Nanobody design against a Pseudomonadota response regulator

The target was a response regulator from Pseudomonadota, possibly a single domain of it.

Target sequence: MNATSSPRQDRIVVVDDDARIRDLLRRYLTQEGFDVLLAEDAKALARLQTRETIDLIVLDLMLPGKDGLSICR

The site comprised a largely hydrophobic strand (Leu56 to Leu59), neighbouring helical residues including Tyr28, Leu29 and Glu32, and nearby loops. The starting nanobody paired its CDR2 backbone with that strand, while CDR3 reached the helical surface and the target's Asp10.

Starting nanobody: DVQLVESGGGLVQPGGSLRLSCAASGRTSSIVAMGWFRQAPGKEREFVVAIVGRRILIDAVSLEGRFTISRDNAKNTVYLQINSLRPEDTAVYYCASASSFRSILRRRPEDMDYWGQGTLVTVSS

This is the structural model for those sequences.
């Protein structure tokens, strides 16, 4: 038996201060095969970076609801 | 077709900064994301940073936040600010565009739709 090489999913932190947009992005990115963490602001992101191995940061700089929904289309 | 043209490369000292530009023209309405890759001598092209639409930034944590992308809404132009330059940052920097969020999130060069010609950044030792 030599089946030990399952690659780890990329781990993404979504940074957005709107919980609805964070959840929308979490669902989309999980569907795409990513391991997703959430942060509401930069302080929460910094805490995650000290405790977790993170590959990508997806940062939403502004929160019009339309733009978040357009991303998911 | 989409055309991407990079500019702003050059020779810089370690610890310095540089700002690259990428101007998009042609059928730009198909562009979902624009981003930057780089290729050091003898290495594979690797992802640096991207912007999706006008506001979503995708940043590779391994680059320690030294690379910042921004977009000029009026000009279909993205910029790459490179700070605290190190000799290992020496590479040809390429602009790329993608027509889907999935393509840019996967960060694979073969999934990008269009590429610029590249602009050389050399960090002297």
């Amino acid at each position: 038996m030599n089946a030990t090489s399952s690659p780890r999913q990329d781990r993404i932190v979504v940074v957005d201060d709107d919980a609805r947009i964070r959840d929308l992005l979490r669902r989309y990115l999980t569907q795409e095969g990513f391991d997703v963490l959430l942060a509401e602001d930069a302080k929460a992101l910094a805490r995650l970076q000290t405790r977790e191995t993170i590959d990508l940061i997806v940062l939403d700089l502004m929160l019009p609801g339309k733009d978040g929904l357009s991303i998911c289309r | 077709d989409v055309q991407l043209v990079e500019s702003g490369g050059g020779l810089v000292q370690p610890g310095g900064s540089l700002r690259l530009s990428c101007a998009a023209s042609g059928r730009t309405s198909s562009i979902v994301a624009m981003g930057w890759f780089r290729q050091a001598p003898g290495k594979e092209r690797e992802f640096v940073v991207a912007i999706v639409g006008r506001r979503i930034l995708i940043d590779a944590v391994s680059l320690e936040g030294r690379f910042t992308i921004s977009r000029d809404n009026a000009k279909n132009t993205v910029y790459l600010q490179i700070n605290s330059l190190r000799p290992e940052d020496t590479a040809v920097y390429y602009c790329a565009s993608a027509s889907s969020f999935r393509s840019i999130l996967r960060r694979r060069p073969e999934d990008m739709d269009y590429w610029g010609q590249g602009t050389l950044v050399t960090v002297s030792s």

Numbering runs sequentially along each chain, not by an antibody scheme, and every swap was made in the binder. All structures and binding outcomes here were computed predictions rather than experimental measurements.

1. The L57K swap replaced a CDR2 leucine that lay against the target's Leu59 and Leu61 and formed a backbone hydrogen bond with the former. The candidate ranked lower than the starting design. It could not be placed reliably, though a charge probably suited these greasy neighbours poorly.

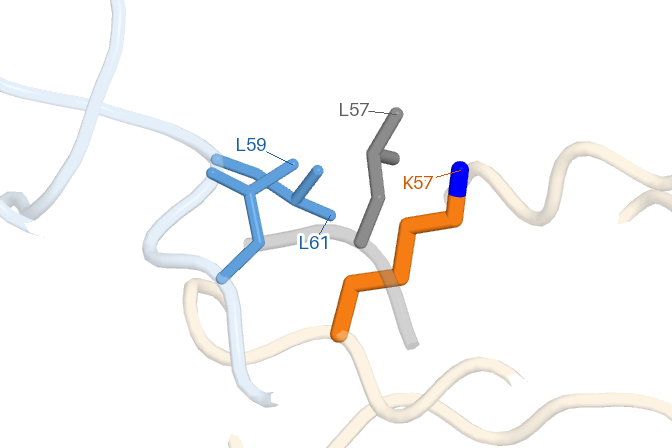
L57K near the target's Leu59 and Leu61, with the old side chain gray, the new one orange and target residues blue. These views use one predicted model apiece and draw its polar contacts as dashes; the text goes by what most predictions agree on, which may be fewer bonds.

2. F101L and R107E were combined in CDR3. Phe101 had touched the target's Tyr28 and Ile71, while Arg107 had formed a salt bridge with its Asp10 and rested on its Leu56. Predicted affinity decreased sharply, and no dependable binding geometry emerged. Glutamate might have repelled Asp10, but the smaller residue at 101 could also have contributed.

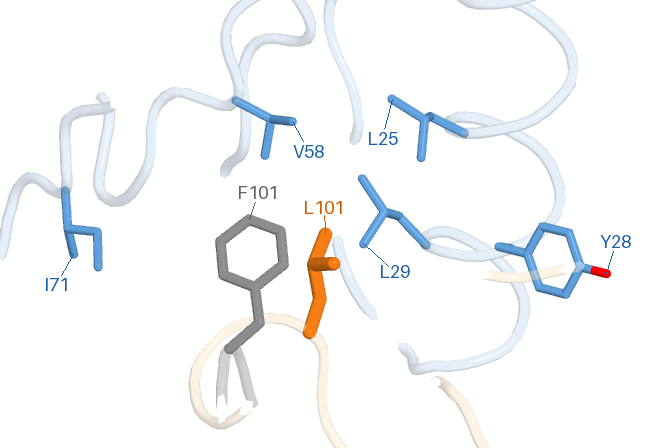
F101L with the target's Leu25, Tyr28, Leu29, Val58 and Ile71.

3. R107H changed only the arginine that met the target's Asp10 and Leu56. The swap was predicted to be damaging. The complex was too uncertain to interpret, but histidine, shorter and mostly neutral, would be a poor substitute in a salt bridge.

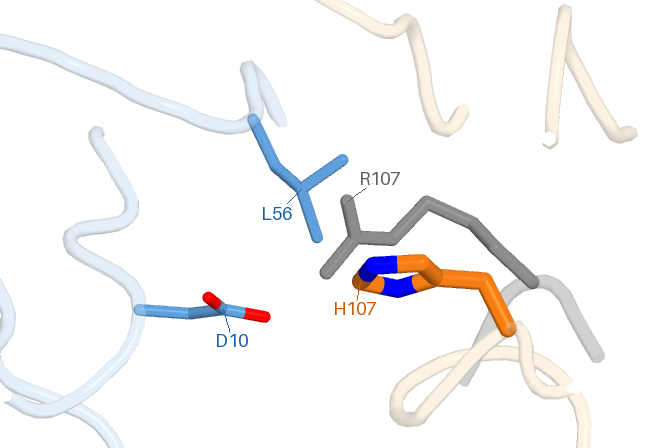
R107H beside the target's Asp10 and Leu56.

4. L57S put serine in place of the leucine lying against the target's Leu59 and Leu61. This candidate ranked lower, and its placement was uncertain. Like lysine, serine presumably gave up useful hydrophobic contact.

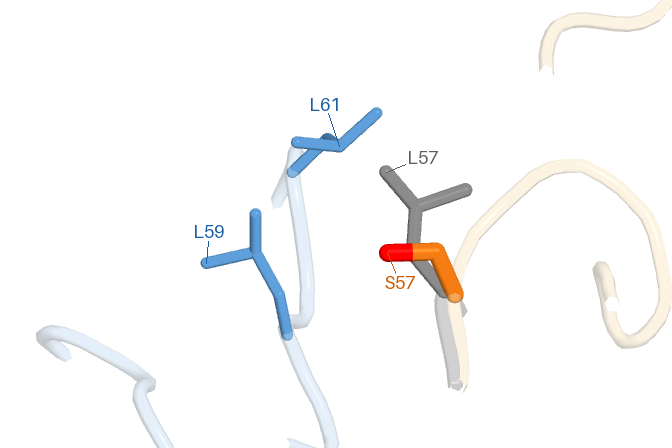
L57S near the target's Leu59 and Leu61, with the variant overlaid on the earlier design's pose.

5. I104T altered a CDR3 isoleucine that had no lasting contact with the target. Predicted affinity increased greatly, and this became the working design. Thr104 made no lasting contact either, but the binding mode moved. Arg54 took over Arg55's backbone hydrogen bond to the target's Leu61, Leu57 lost its bond to the target's Leu59, and Arg55 left the target's Met62 for Val58 and Asp60. CDR2 appeared to have slid along the strand by one residue, though the contacts did not reveal why.

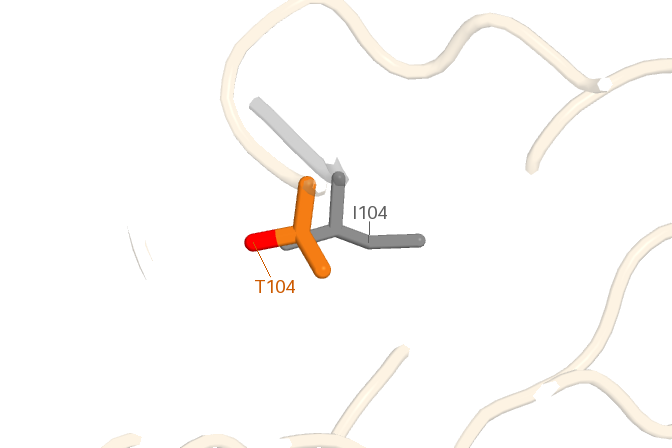
I104T, with no target residue near enough to draw.

6. I56K and R107N were tried together. In CDR2, Ile56 now formed the backbone hydrogen bond with the target's Leu59 and touched its Leu61, while Arg107 still met the target's Asp10 and Leu56. The candidate ranked far below the working design and had no trustworthy placement. Adding charge beside a leucine and removing the partner of Asp10 were both plausible causes.

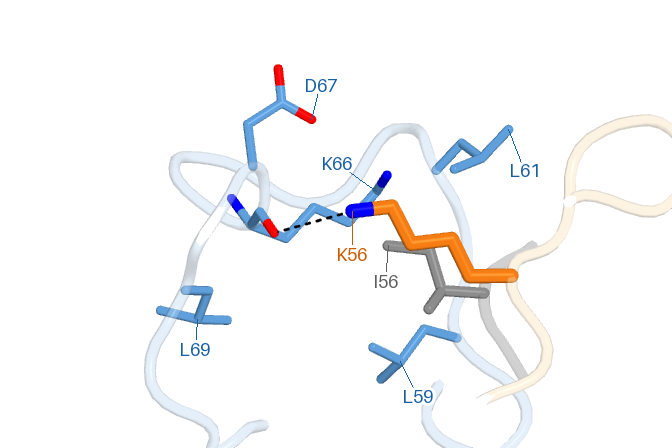
I56K with the target's Leu59, Leu61, Lys66, Asp67 and Leu69.

7. R55Y and R102L replaced arginines in CDR2 and CDR3. Arg55 had formed salt bridges with the target's Asp16 and Asp60 and lain against Leu25, Val58 and Leu59, while Arg102 had paired with the target's Glu32. The combination was predicted to be strongly advantageous and became the working design. Tyr55 kept the packing and hydrogen-bonded to Asp16, and neighbouring Arg54 took up the salt bridges. Leu102 touched the target's Glu32 and Phe34, and Arg106 lost a hydrogen bond to the Glu32 backbone. An aromatic ring plausibly suited the hydrophobic patch while Arg54 satisfied the acids, but neither swap could be credited alone.

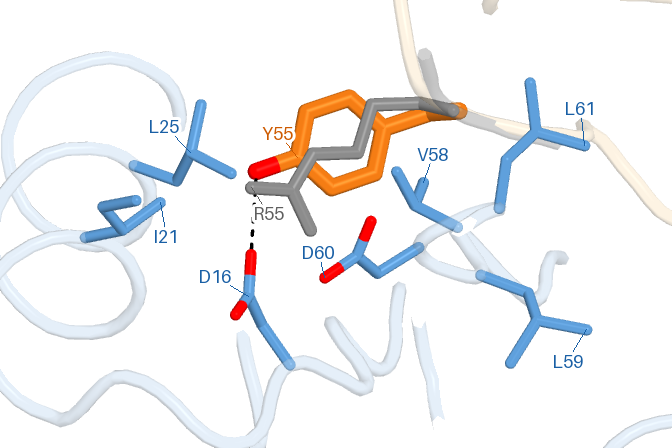
R55Y among the target's Asp16, Ile21, Leu25, Val58, Leu59, Asp60 and Leu61.

8. L102T changed the leucine touching the target's Glu32 and Phe34. Predicted affinity was about the same, so the working design stayed. Thr102 touched the target's Tyr28 and Glu32, and Arg106 regained its bond to the Glu32 backbone. The position seemed not to require a large hydrophobe.

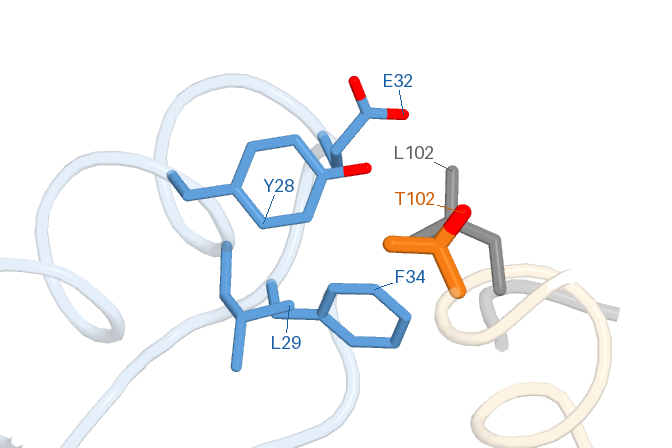
L102T with the target's Tyr28, Leu29, Glu32 and Phe34.

9. Y55F removed the hydroxyl bonded to the target's Asp16, and R107F replaced the arginine at the target's Asp10 and Leu56. Together they were predicted to be severely damaging. Phe55 kept its packing and added the target's Ile21 but lost the hydrogen bond, while Phe107 made no persistent contact. Given R107H, the lost salt bridge was the likelier cause.

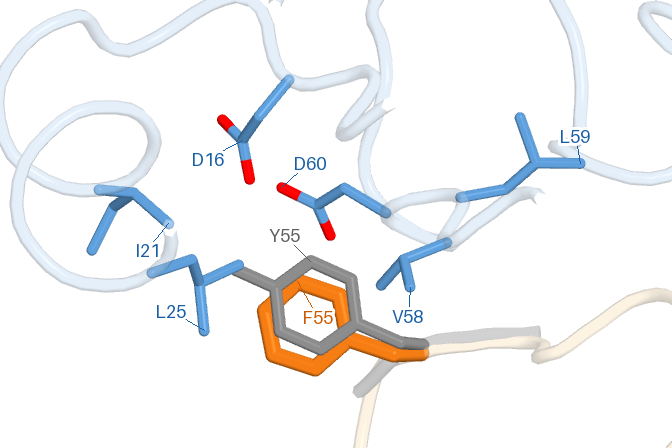
Y55F with the target's Asp16, Ile21, Leu25, Val58, Leu59 and Asp60.

10. R106D reversed the charge of a CDR3 residue resting on the target's Phe34. The swap was predicted to be tolerated, without displacing the working design. Asp106 only grazed the target's Arg8 and Phe34. Meanwhile Ile51 settled against the target's Leu61 and Arg107 hydrogen-bonded to the backbone of its Asp55, perhaps compensating.

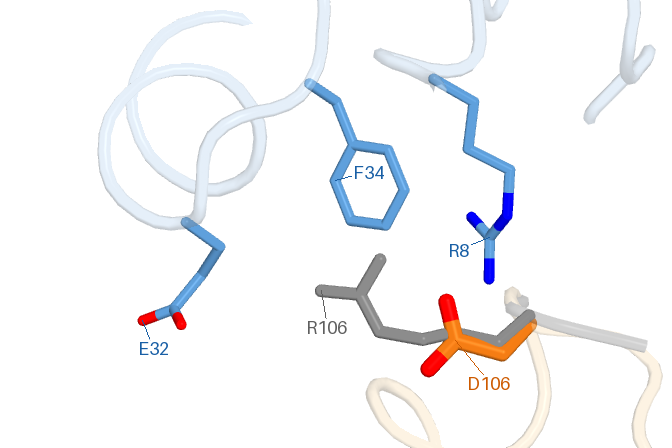
R106D near the target's Arg8, Glu32 and Phe34.

11. I56V shortened the isoleucine that touched the target's Leu61 and shared a backbone hydrogen bond with its Leu59. The candidate ranked level with the working design, which was retained. Val56 preserved these contacts, as might be expected of another branched, strand-favoring residue.

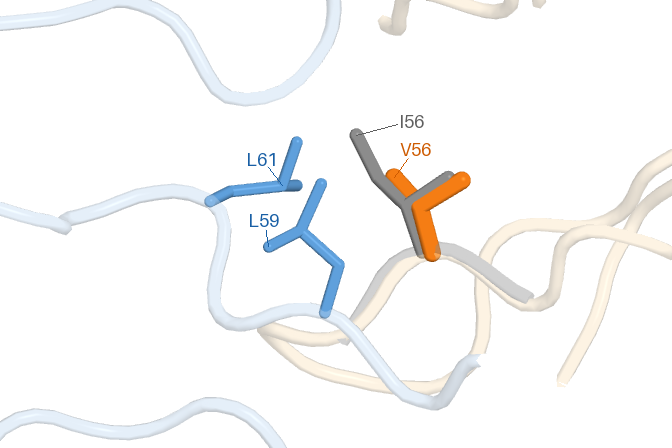
I56V beside the target's Leu59 and Leu61.

12. L57Y enlarged a leucine that, since the shift, had lain against the target's Val58. Predicted affinity decreased. Tyr57 touched both Val58 and the target's Leu56, so wider contact was no benefit. The ring may have fitted less comfortably against the strand.

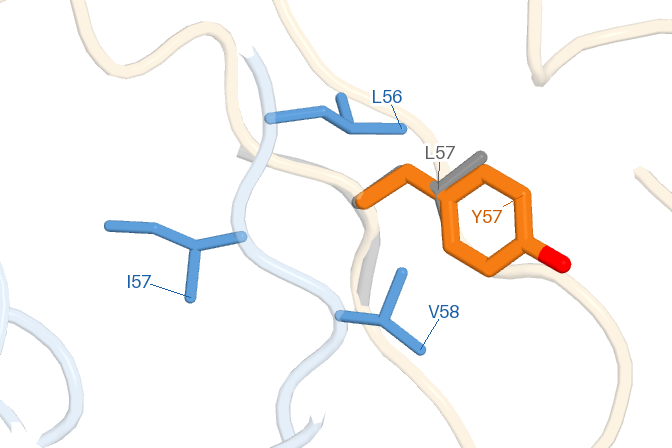
L57Y with the target's Leu56, Ile57 and Val58.

13. I51V and R54N both lay in CDR2. Ile51 had brushed the target's Leu61, while Arg54 had bonded to that residue's backbone and formed salt bridges with the target's Asp16 and Asp60. The ranking was essentially unchanged, and neither swap was kept. Val51 still brushed Leu61, and Asn54 retained only the backbone bond, suggesting that these salt bridges were dispensable.

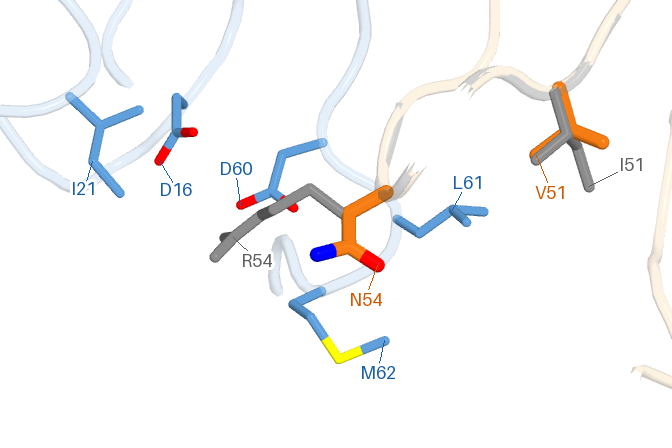
R54N and I51V with the target's Asp16, Ile21, Asp60, Leu61 and Met62.

14. L105W replaced the CDR3 leucine nestled against the target's Leu29. The candidate ranked lower. Trp105 kept that contact and also reached the target's Ile12 and Val58. These contacts did not explain the drop, although the indole may have been too bulky.

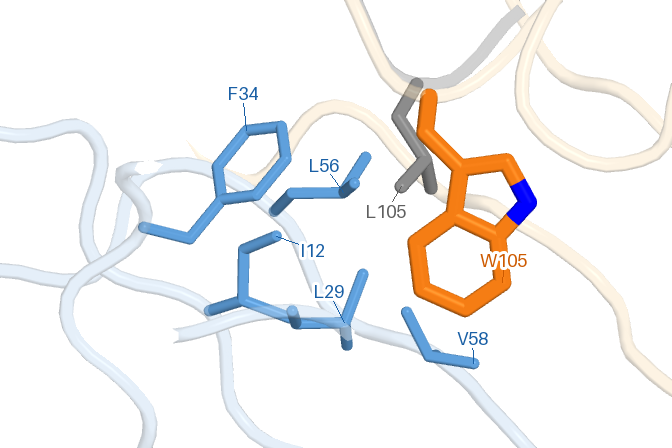
L105W among the target's Ile12, Leu29, Phe34, Leu56 and Val58.

15. Y55F was paired with L102R, changing the tyrosine bonded to the target's Asp16 and the leucine touching its Glu32 and Phe34. The pair was predicted to be tolerated, and the working design stood. Phe55 again lost the hydrogen bond and reached the target's Ile21, while Arg102 restored the salt bridge to Glu32. Unless the effects cancelled, the ring at 55 mattered more than its hydroxyl, which pointed further to R107F in candidate 9.

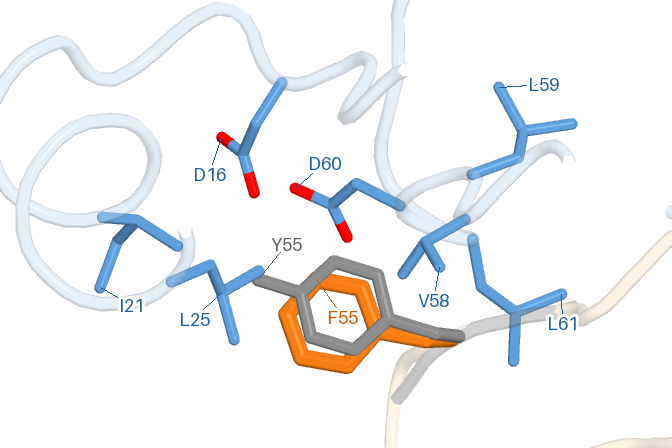
Y55F shown with the target's Asp16, Ile21, Leu25 and Val58 through Leu61.

16. Y55F was next combined with F101N. Tyr55 had bonded to the target's Asp16, and Phe101 by now only skimmed the target's Tyr28 and Leu29. Predicted affinity fell. Phe55 sat as in the previous candidate, while Asn101 had no consistent contact. Since Phe55 had been tolerated there, losing the ring at 101 was the more probable cause, despite its light contact.

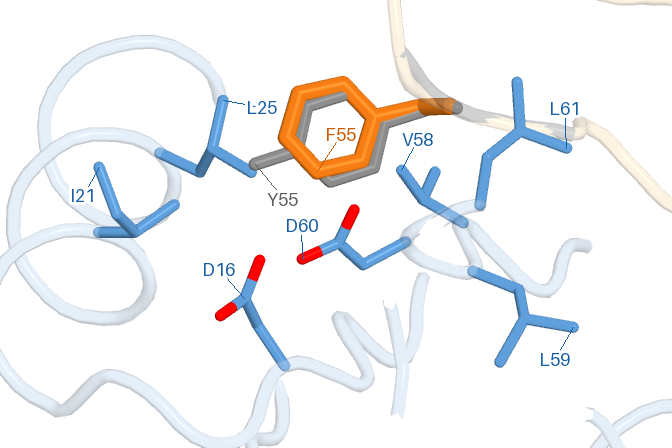
Y55F amid the target's Asp16, Ile21, Leu25 and Val58 through Leu61.

17. R106W put tryptophan in place of the arginine resting on the target's Phe34. This candidate ranked much lower. Trp106 made no sustained contact, Ser103 replaced Leu102 against the target's Glu32, and Arg54 gained contact with the target's Met62. Because aspartate had been tolerated, disturbance of CDR3 by the large ring seemed likelier than a need for positive charge.

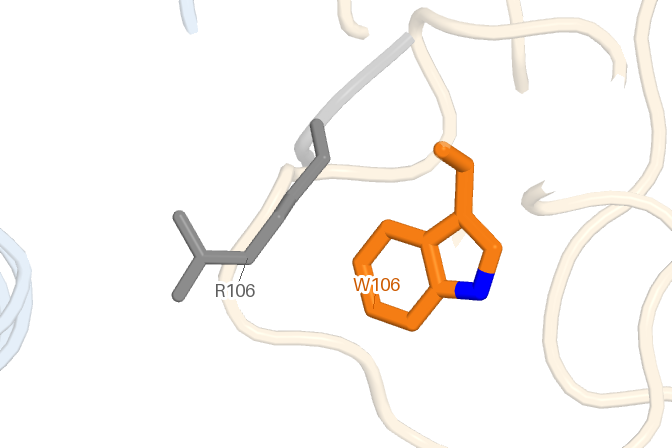
R106W with the old binder overlaid on the new pose and no target residue near enough to draw.

Candidate 7 was the best overall. It carried I104T, R55Y and R102L, ranked far higher than the start and had a confidently predicted interface.

Final nanobody: DVQLVESGGGLVQPGGSLRLSCAASGRTSSIVAMGWFRQAPGKEREFVVAIVGRYILIDAVSLEGRFTISRDNAKNTVYLQINSLRPEDTAVYYCASASSFLSTLRRRPEDMDYWGQGTLVTVSS

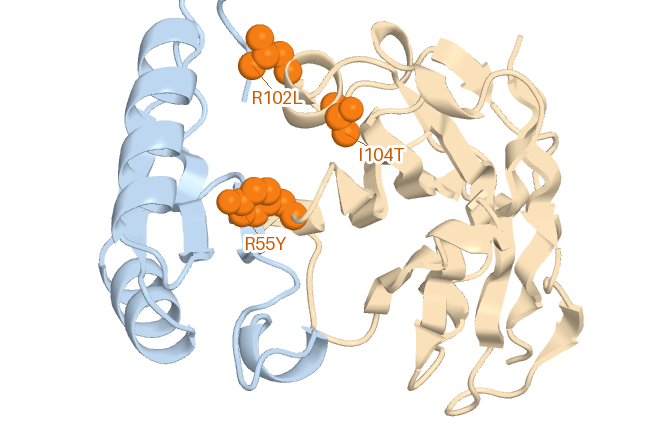
The final complex, with the target pale blue, the binder pale orange and side chains differing from the start as orange spheres.

The predictions favored a binder that paired with the target's strand, using backbone hydrogen bonds from positions 54, 56, 58 and framework 60 to the target's Leu61, Leu59, Ile57 and Asp55. Along that stretch they favored an aromatic ring at 55 over the target's Leu25, Val58 and Leu59, isoleucine or valine at 56, and leucine at 57. In CDR3 they favored Arg107 for the target's Asp10, Leu105 against its Leu29, Thr104 despite its lack of contact, and probably Phe101. Positions 54 and 102 accepted varied chemistry. The swaps to avoid were lysine, serine or tyrosine at 57, tryptophan at 105 or 106, and probably lysine at 56 or any loss of Arg107.